Shaping a helical minibinder against the protease Prp

The target was Prp, a ribosomal processing cysteine protease from Spirochaetales. Its site was a mostly helical surface, with nonpolar and aromatic side chains bordered by charged ones.

Target sequence: MITAVLCRHKDGALASCEVSGHAGFAPKGADIICAAVSTVMRTTVAVLEAESLTEQLIFIDNSEHGRLAFRAAEASSAYTEQMIFAADYLQKGLEIIAAEYPKYLKLRVKTVK

Starting binder, 73 residues: MLSEEEKEKEEEREKRKKALEKLFERTRRAAEELLDKALKKGKSPDVKSFFKLILRVHEKIFLKYLKEIDKAN

The two are predicted to dock like this:
Amino acid sequence: MITAVLCRHKDGALASCEVSGHAGFAPKGADIICAAVSTVMRTTVAVLEAESLTEQLIFIDNSEHGRLAFRAAEASSAYTEQMIFAADYLQKGLEIIAAEYPKYLKLRVKTVK
Amino acid sequence: MLSEEEKEKEEEREKRKKALEKLFERTRRAAEELLDKALKKGKSPDVKSFFKLILRVHEKIFLKYLKEIDKAN
């Protein structure tokens, strides 16, 4: 079971996301659920870094031990729309995977300050 | 020429590859729908450029994982 916890601010902007556990769908390296979850997570991190949308991005890449997480420091108001879209992208991606493989992925979406 | 065991492993790998491609297509389409909505609302060029970047990076990372699945047995 993979557990994903996505945190969004009240305006919908991306705050953080943590993915932990193992799907157990297939052997490591062949697990398509892990690959799909990692794709949407790593895409999000990569674009936040590339565009420098936040003053500080903390990324924990411990996928060998079943943990992938990031936290974005509060973004400038100039980037709120981009942060909302990033959260929408990540949430929709995780929702699609969880809908197709409900035994292997559970998504929780939380609103934070 | 493949043994029966080798045929079963190849079929399983093909099923995994197709399942991953299906997840990619569904997630990519959802991201494209988000972009289309943003374009209709007249978002700034910076916002539109960021959305297009997400689609490009999504595809790049997916292809990396697809190659890994294709090589795994």
């Amino acid at each position: 079971m993979i557990t994903a916890v996505l945190c969004r601010h009240k305006d919908g902007a991306l705050a953080s996301c943590e993915v932990s556990g193992h799907a157990g769908f297939a052997p490591k390296g062949a697990d398509i659920i892990c690959a799909a979850v990692s794709t949407v997570m790593r895409t999000t991190v990569a674009v936040l870094e590339a565009e420098s949308l936040t003053e500080q991005l903390i990324f924990i890449d411990n996928s060998e031990h079943g943990r992938l997480a990031f936290r974005a420091a509060e973004a400038s108001s100039a980037y709120t729309e981009q942060m909302i879209f990033a959260a929408d992208y990540l949430q929709k991606g995780l929702e699609i995977i969880a809908a197709e493989y409900p035994k292997y992925l559970k998504l929780r979406v939380k609103t934070v300050k | 020429m493949l043994s029966e065991e080798e045929k079963e492993k190849e079929e399983e790998r093909e099923k995994r590859k197709k399942a991953l491609e299906k997840l990619f297509e569904r997630t990519r389409r959802a991201a494209e729908e988000l972009l289309d909505k943003a374009l209709k609302k007249g978002k700034s060029p910076d916002v539109k450029s960021f959305f297009k970047l997400i689609l490009r990076v999504h595809e790049k990372i997916f292809l990396k994982y697809l190659k890994e699945i294709d090589k795994a047995n």

The binder laid two helices, joined by a loop, across this surface. All structures and outcomes here came from computer prediction, and none was measured. Each round applied several swaps to the baseline, the best design so far, and they were carried forward only if the variant outperformed it. Residues belong to the binder unless assigned to the target.

Round 1 introduced R26→F and H58→T, and the predicted effect on binding was strongly unfavorable. In the first helix, R26 had formed a salt bridge with target E100, while in the second, H58 had hydrogen-bonded to target Y89. Phenylalanine has no charge and threonine has little reach, so both links were at risk, but the variant could not be placed reliably enough to tell.

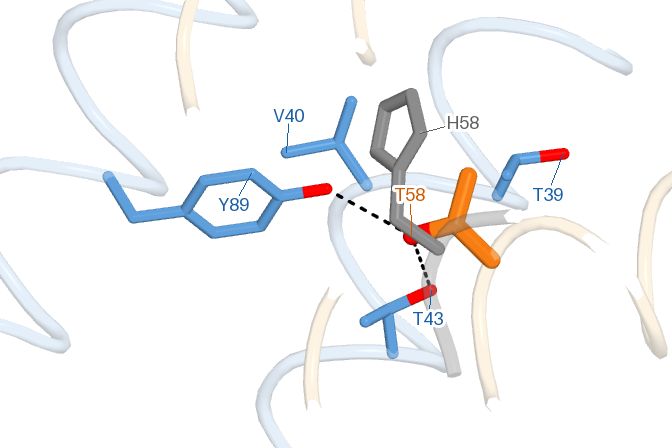
H58→T near target T39, T43 and Y89, with the old side chain gray, the new one orange and target residues blue. These views use one predicted model apiece and draw its polar contacts as dashes; a bond that most other predictions lack is treated as absent in the text.

For L20→E, F50→L and I61→F in round 2, the computed verdict was also strongly unfavorable. L20 had rested on target I32, F50 on a broad patch including target V47 and A86, and I61 on target T39, R42 and T43. No dependable pose emerged. A charge beside a nonpolar residue and a ring in place of compact isoleucine were both plausible costs.

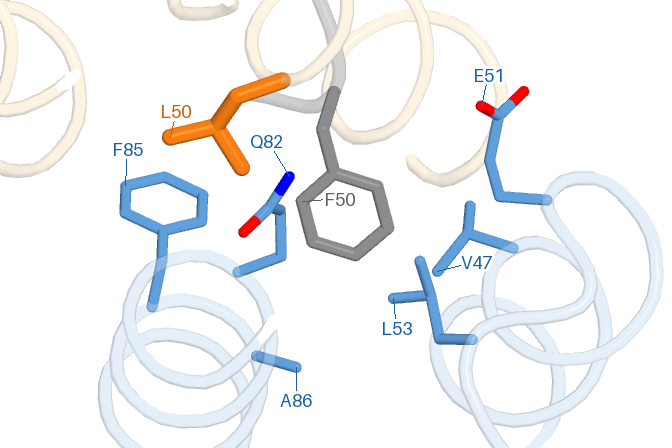
F50→L, laid onto the earlier design's pose, near target V47, L53, F85 and A86.

Predicted affinity for the round 3 variant, F62→H with I69→W, went up. Position 62 only grazed target T39 before and after. Near the end of the second helix, the larger W69 kept the contact with target A30 and added target I32, while Y65 gained a hydrogen bond to target S38. This wider coverage may have helped, and the variant became the baseline.

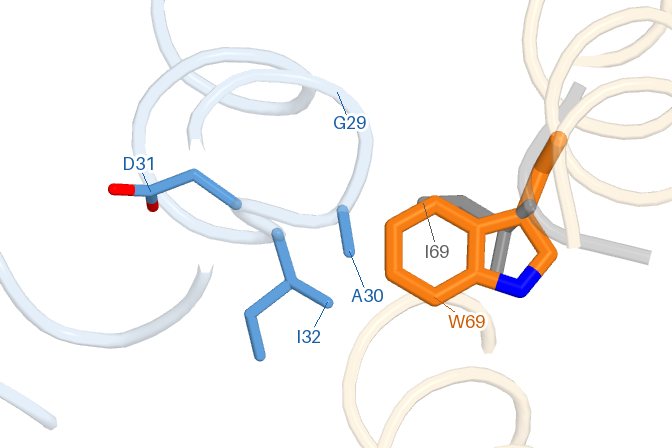
I69→W near target A30, D31 and I32.

In round 4, L20→M, R26→F and I61→F hurt modelled binding badly. M20 kept target I32 but lost target A35, and F26 lay against target I96 and E100 without the salt bridge. F61 touched the same residues as the isoleucine, but nearby Y65 lost its bond to target S38, perhaps to accommodate the ring.

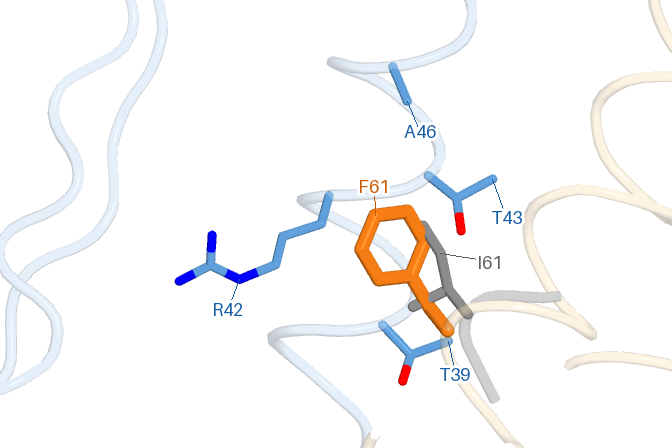
I61→F near target T39, R42 and T43.

Once A19→L, R26→V and L34→H were in the first helix in round 5, expected affinity was far lower. A19 had only skimmed target I32 and Y101, and L34 had leaned on target D88. Valine could not pair with target E100, and histidine made position 34 more polar, but without a trustworthy pose the cause stayed open.

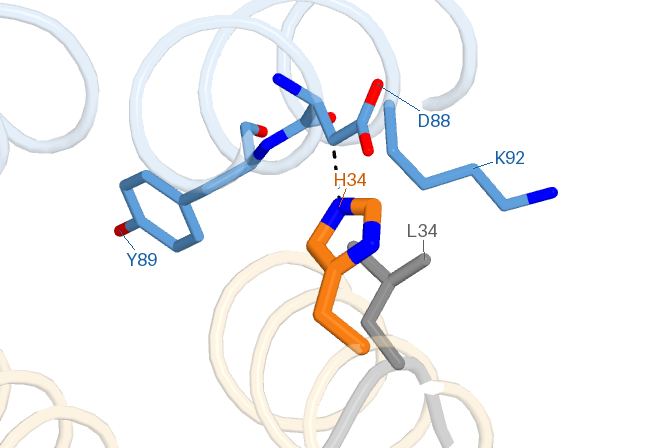
L34→H near target D88, Y89 and K92.

Round 6 brought R26→M, D46→N and V47→W, with a large unfavorable effect on predicted binding. M26 preserved arginine's packing on target I96 but not its salt bridge, and N46 lost a marginal contact with target Q82. At the start of the second helix, W47 kept target E81 and F85 but lost target Q82. Other contacts along that helix shifted, suggesting that tryptophan was too bulky there.

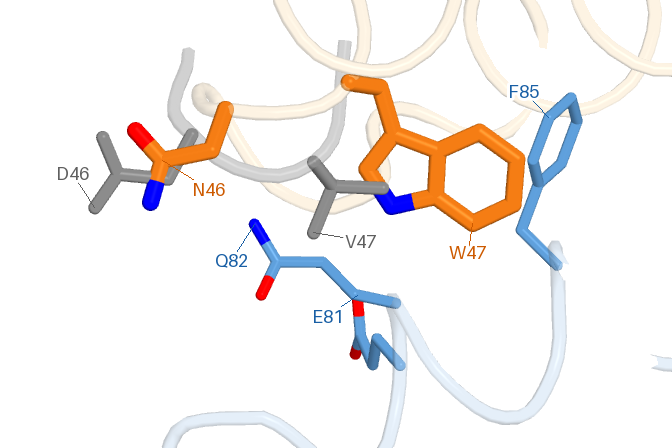
V47→W and D46→N near target E81, Q82 and F85.

The modelled verdict on round 7, L20→I, F51→R and Y65→H, was heavily unfavorable, and the binder's position was uncertain. L20 had packed against target I32 and A35, F51 against target F85, and Y65 had hydrogen-bonded to target S38 and R42. Arginine replaced a ring-to-ring contact with a charged side chain, and histidine was probably too short to stand in for tyrosine.

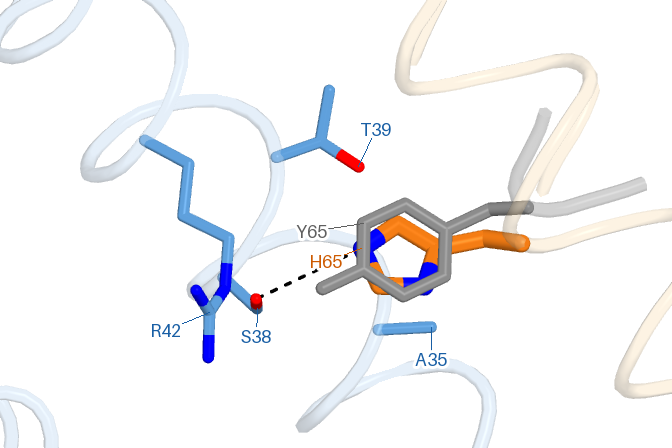
Y65→H near target S38, T39 and R42.

With R26→K, K43→F and H58→A in round 8, predicted affinity rose. K26 retained both the packing on target I96 and the salt bridge to target E100. In the loop, F43 gave up a salt bridge with target E81 and instead packed against it and target I84. A58 lost the hydrogen bond to target Y89 and settled against target T43, while L35 gained target F85. Added nonpolar contact apparently outweighed the lost polar links, and all three swaps entered the baseline.

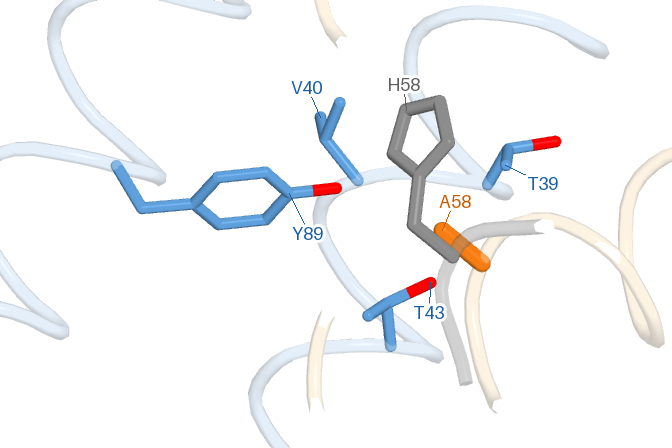
H58→A near target T39, T43 and Y89.

In round 9, F43→Y, L53→P and Y65→F greatly weakened computed binding. Y43 lost target I84, and F65, lacking a hydroxyl, lost the bond to target S38. P53 scarcely reached target V47, on which the leucine had rested. Proline also lacks the backbone NH that a helix relies on, so it may have distorted the second helix.

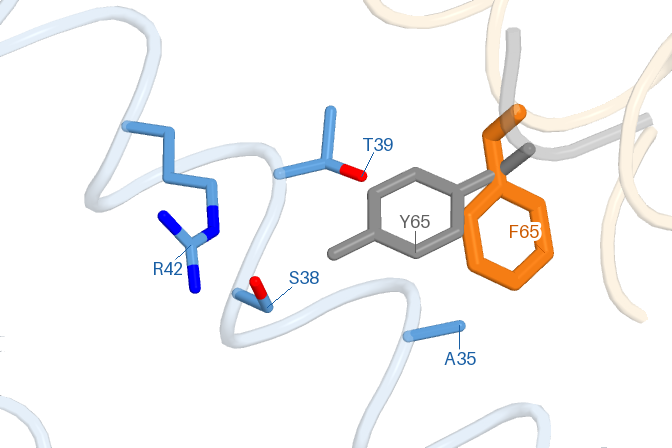
Y65→F near target A35, S38 and R42.

After E12→A, L34→F and A58→M in round 10, expected affinity was lower. Position 12 lost only a fleeting contact with target K28. F34 exchanged target F85 for target Y89 and K92, and M58 exchanged target T43 for Y89. L35 also lost target F85, so the two larger side chains may have crowded around one aromatic ring at the expense of another.

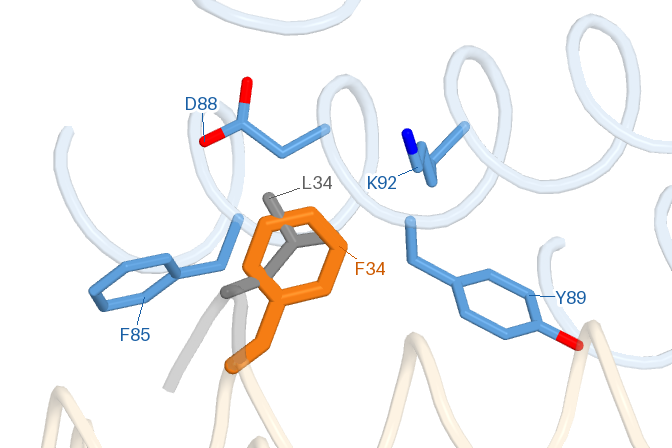
L34→F near target F85, D88, Y89 and K92.

Round 11 paired K26→E with A30→V, and the predicted effect was strongly unfavorable. E26 still packed on target I96 but put a negative charge beside target E100, which paired with K22 instead. V30 touched target Y89 and I96 as well as K92, yet L20, L23 and L35 each lost a contact. Either repulsion or a branched side chain wedged under the first helix could have been responsible.

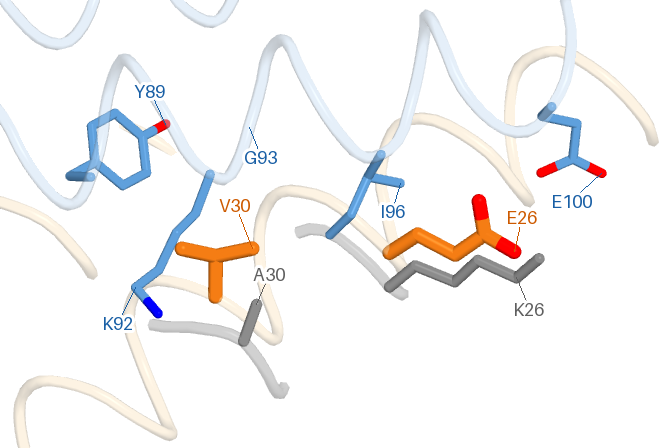
A30→V and K26→E near target Y89, K92, I96 and E100.

For L20→M, K26→E and V47→I in round 12, the computed verdict was about neutral, so the baseline stayed. M20 retained only target I32, and I47 traded target E81 for Q82 while keeping F85. E26 again sat near target E100, with K22 supplying the salt bridge. That this was tolerated cast suspicion on A30→V in the previous round, although I47 or new hydrogen bonds from S44 and Y65 could have masked a cost here.

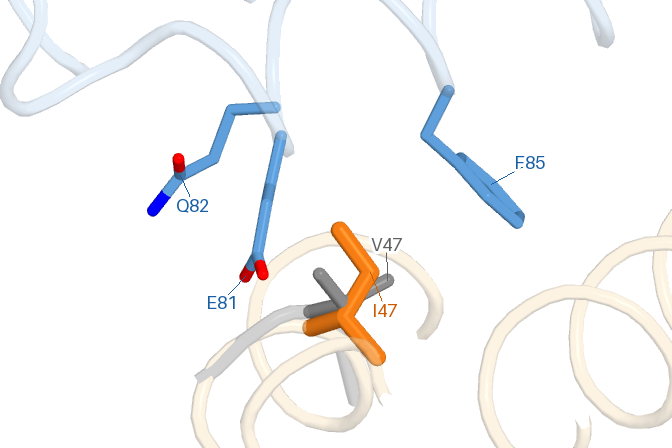
V47→I near target E81, Q82 and F85.

Predicted affinity for A31→K, I61→T and Y65→I in round 13 dropped steeply. K31 still touched target Y89, as the alanine had. T61 hydrogen-bonded to target T43 but lost target R42, and I65 packed on target A35 and T39 without the bond to S38. One new hydrogen bond seemed a poor exchange for these contacts.

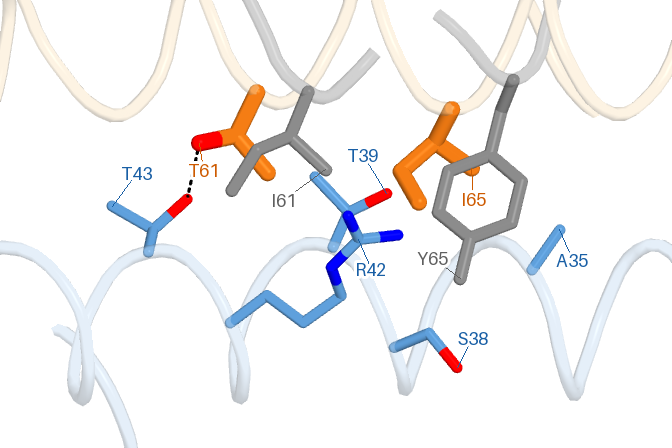
Y65→I and I61→T near target S38, T39, R42 and T43.

In round 14, D46→R, F51→Y and W69→I helped modelled binding and were carried into the baseline. R46 brushed target A78 and Y79 as well as Q82, Y51 kept the ring contact with target F85, and the restored I69 only grazed target I32. K22 regained its salt bridge to target E100. Replacing an acid with a base near target E81 may have improved the electrostatics, but the contacts did not clearly explain the gain.

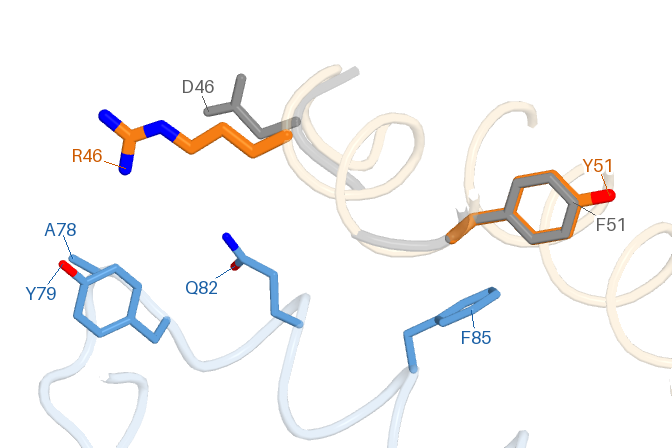
F51→Y and D46→R near target A78, Y79, Q82 and F85.

Once A19→S and F50→L were in place in round 15, expected affinity was essentially unchanged, and neither was kept. S19 remained at the fringe, by target I32 and Y101. L50 lost target E51 and A86 but still covered target V47, L53, Q82 and F85. The binder's R46 and V47 closed in on target Q82, possibly compensating for the smaller side chain.

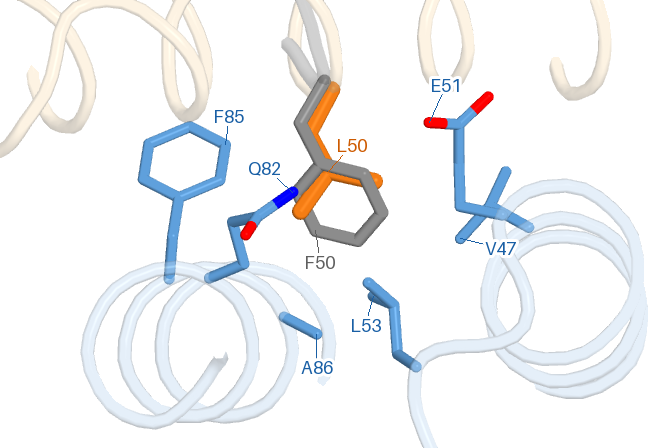
F50→L near target V47, E51, L53 and A86.

Round 16 combined L34→Y with F50→L, and the predicted effect was roughly neutral, leaving the baseline in place. Y34 kept target F85 and D88 and added K92, so a ring could fit there. L50 lost target E51, F85 and A86 but held target V47, L53 and Q82. Its repeated tolerance suggested that the other swaps had caused the loss in round 2.

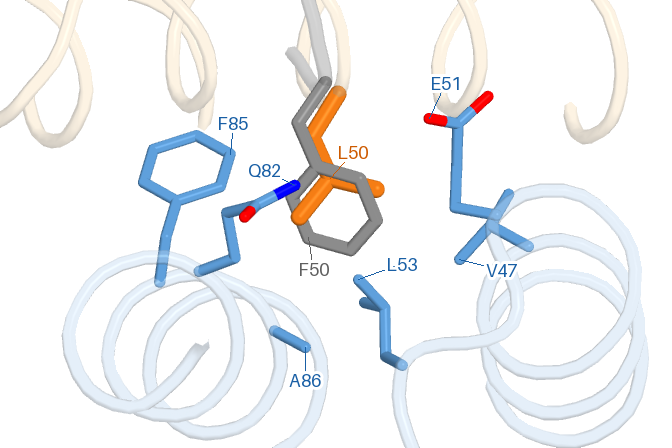
F50→L near target V47, Q82, F85 and A86.

The best design came from round 14. It had a confidently modelled interface and was predicted to bind far better than the start, from which it differed by R26→K, K43→F, D46→R, F51→Y, H58→A and F62→H.

Final sequence: MLSEEEKEKEEEREKRKKALEKLFEKTRRAAEELLDKALKKGFSPRVKSFYKLILRVAEKIHLKYLKEIDKAN

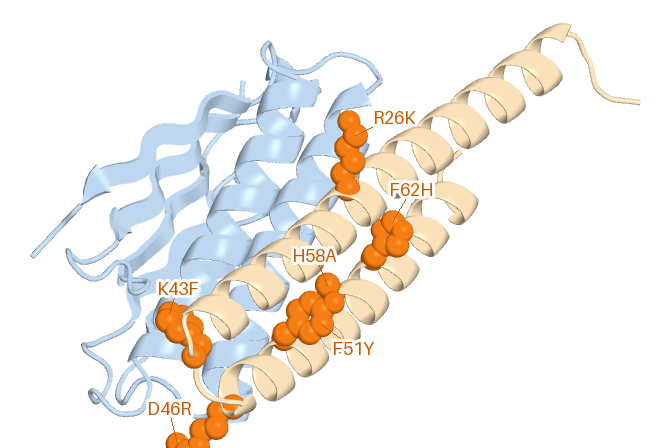
The whole final complex, with the target pale blue, the binder pale orange and side chains that differ from the start as orange spheres.

No swap was tested alone, so the lessons rested on patterns. The predictions favored nonpolar cover over target F85, Y89 and V47, supplied by L34, L35, V47, I54 and V57, with phenylalanine or leucine at 50 and an aromatic ring at 51. They favored phenylalanine at 43 against target I84, and small residues at 30, 31 and 58. Toward the other end, L20 covered target I32 and L23 covered target I97, while basic residues at 22 and 26 paired with target E100. I61 and Y65, along the target helix running from A35 to T43, appeared worth keeping, since every variant that replaced either fared far worse.

The predictions argued against uncharged, nonpolar residues at 26, charges on nonpolar contacts such as 20 and 51, proline within the second helix, and much added bulk at 47, 58 or 61, with valine at 30 also suspect. Overall, they favored snug packing across the middle of the site and complementary charge at its rim.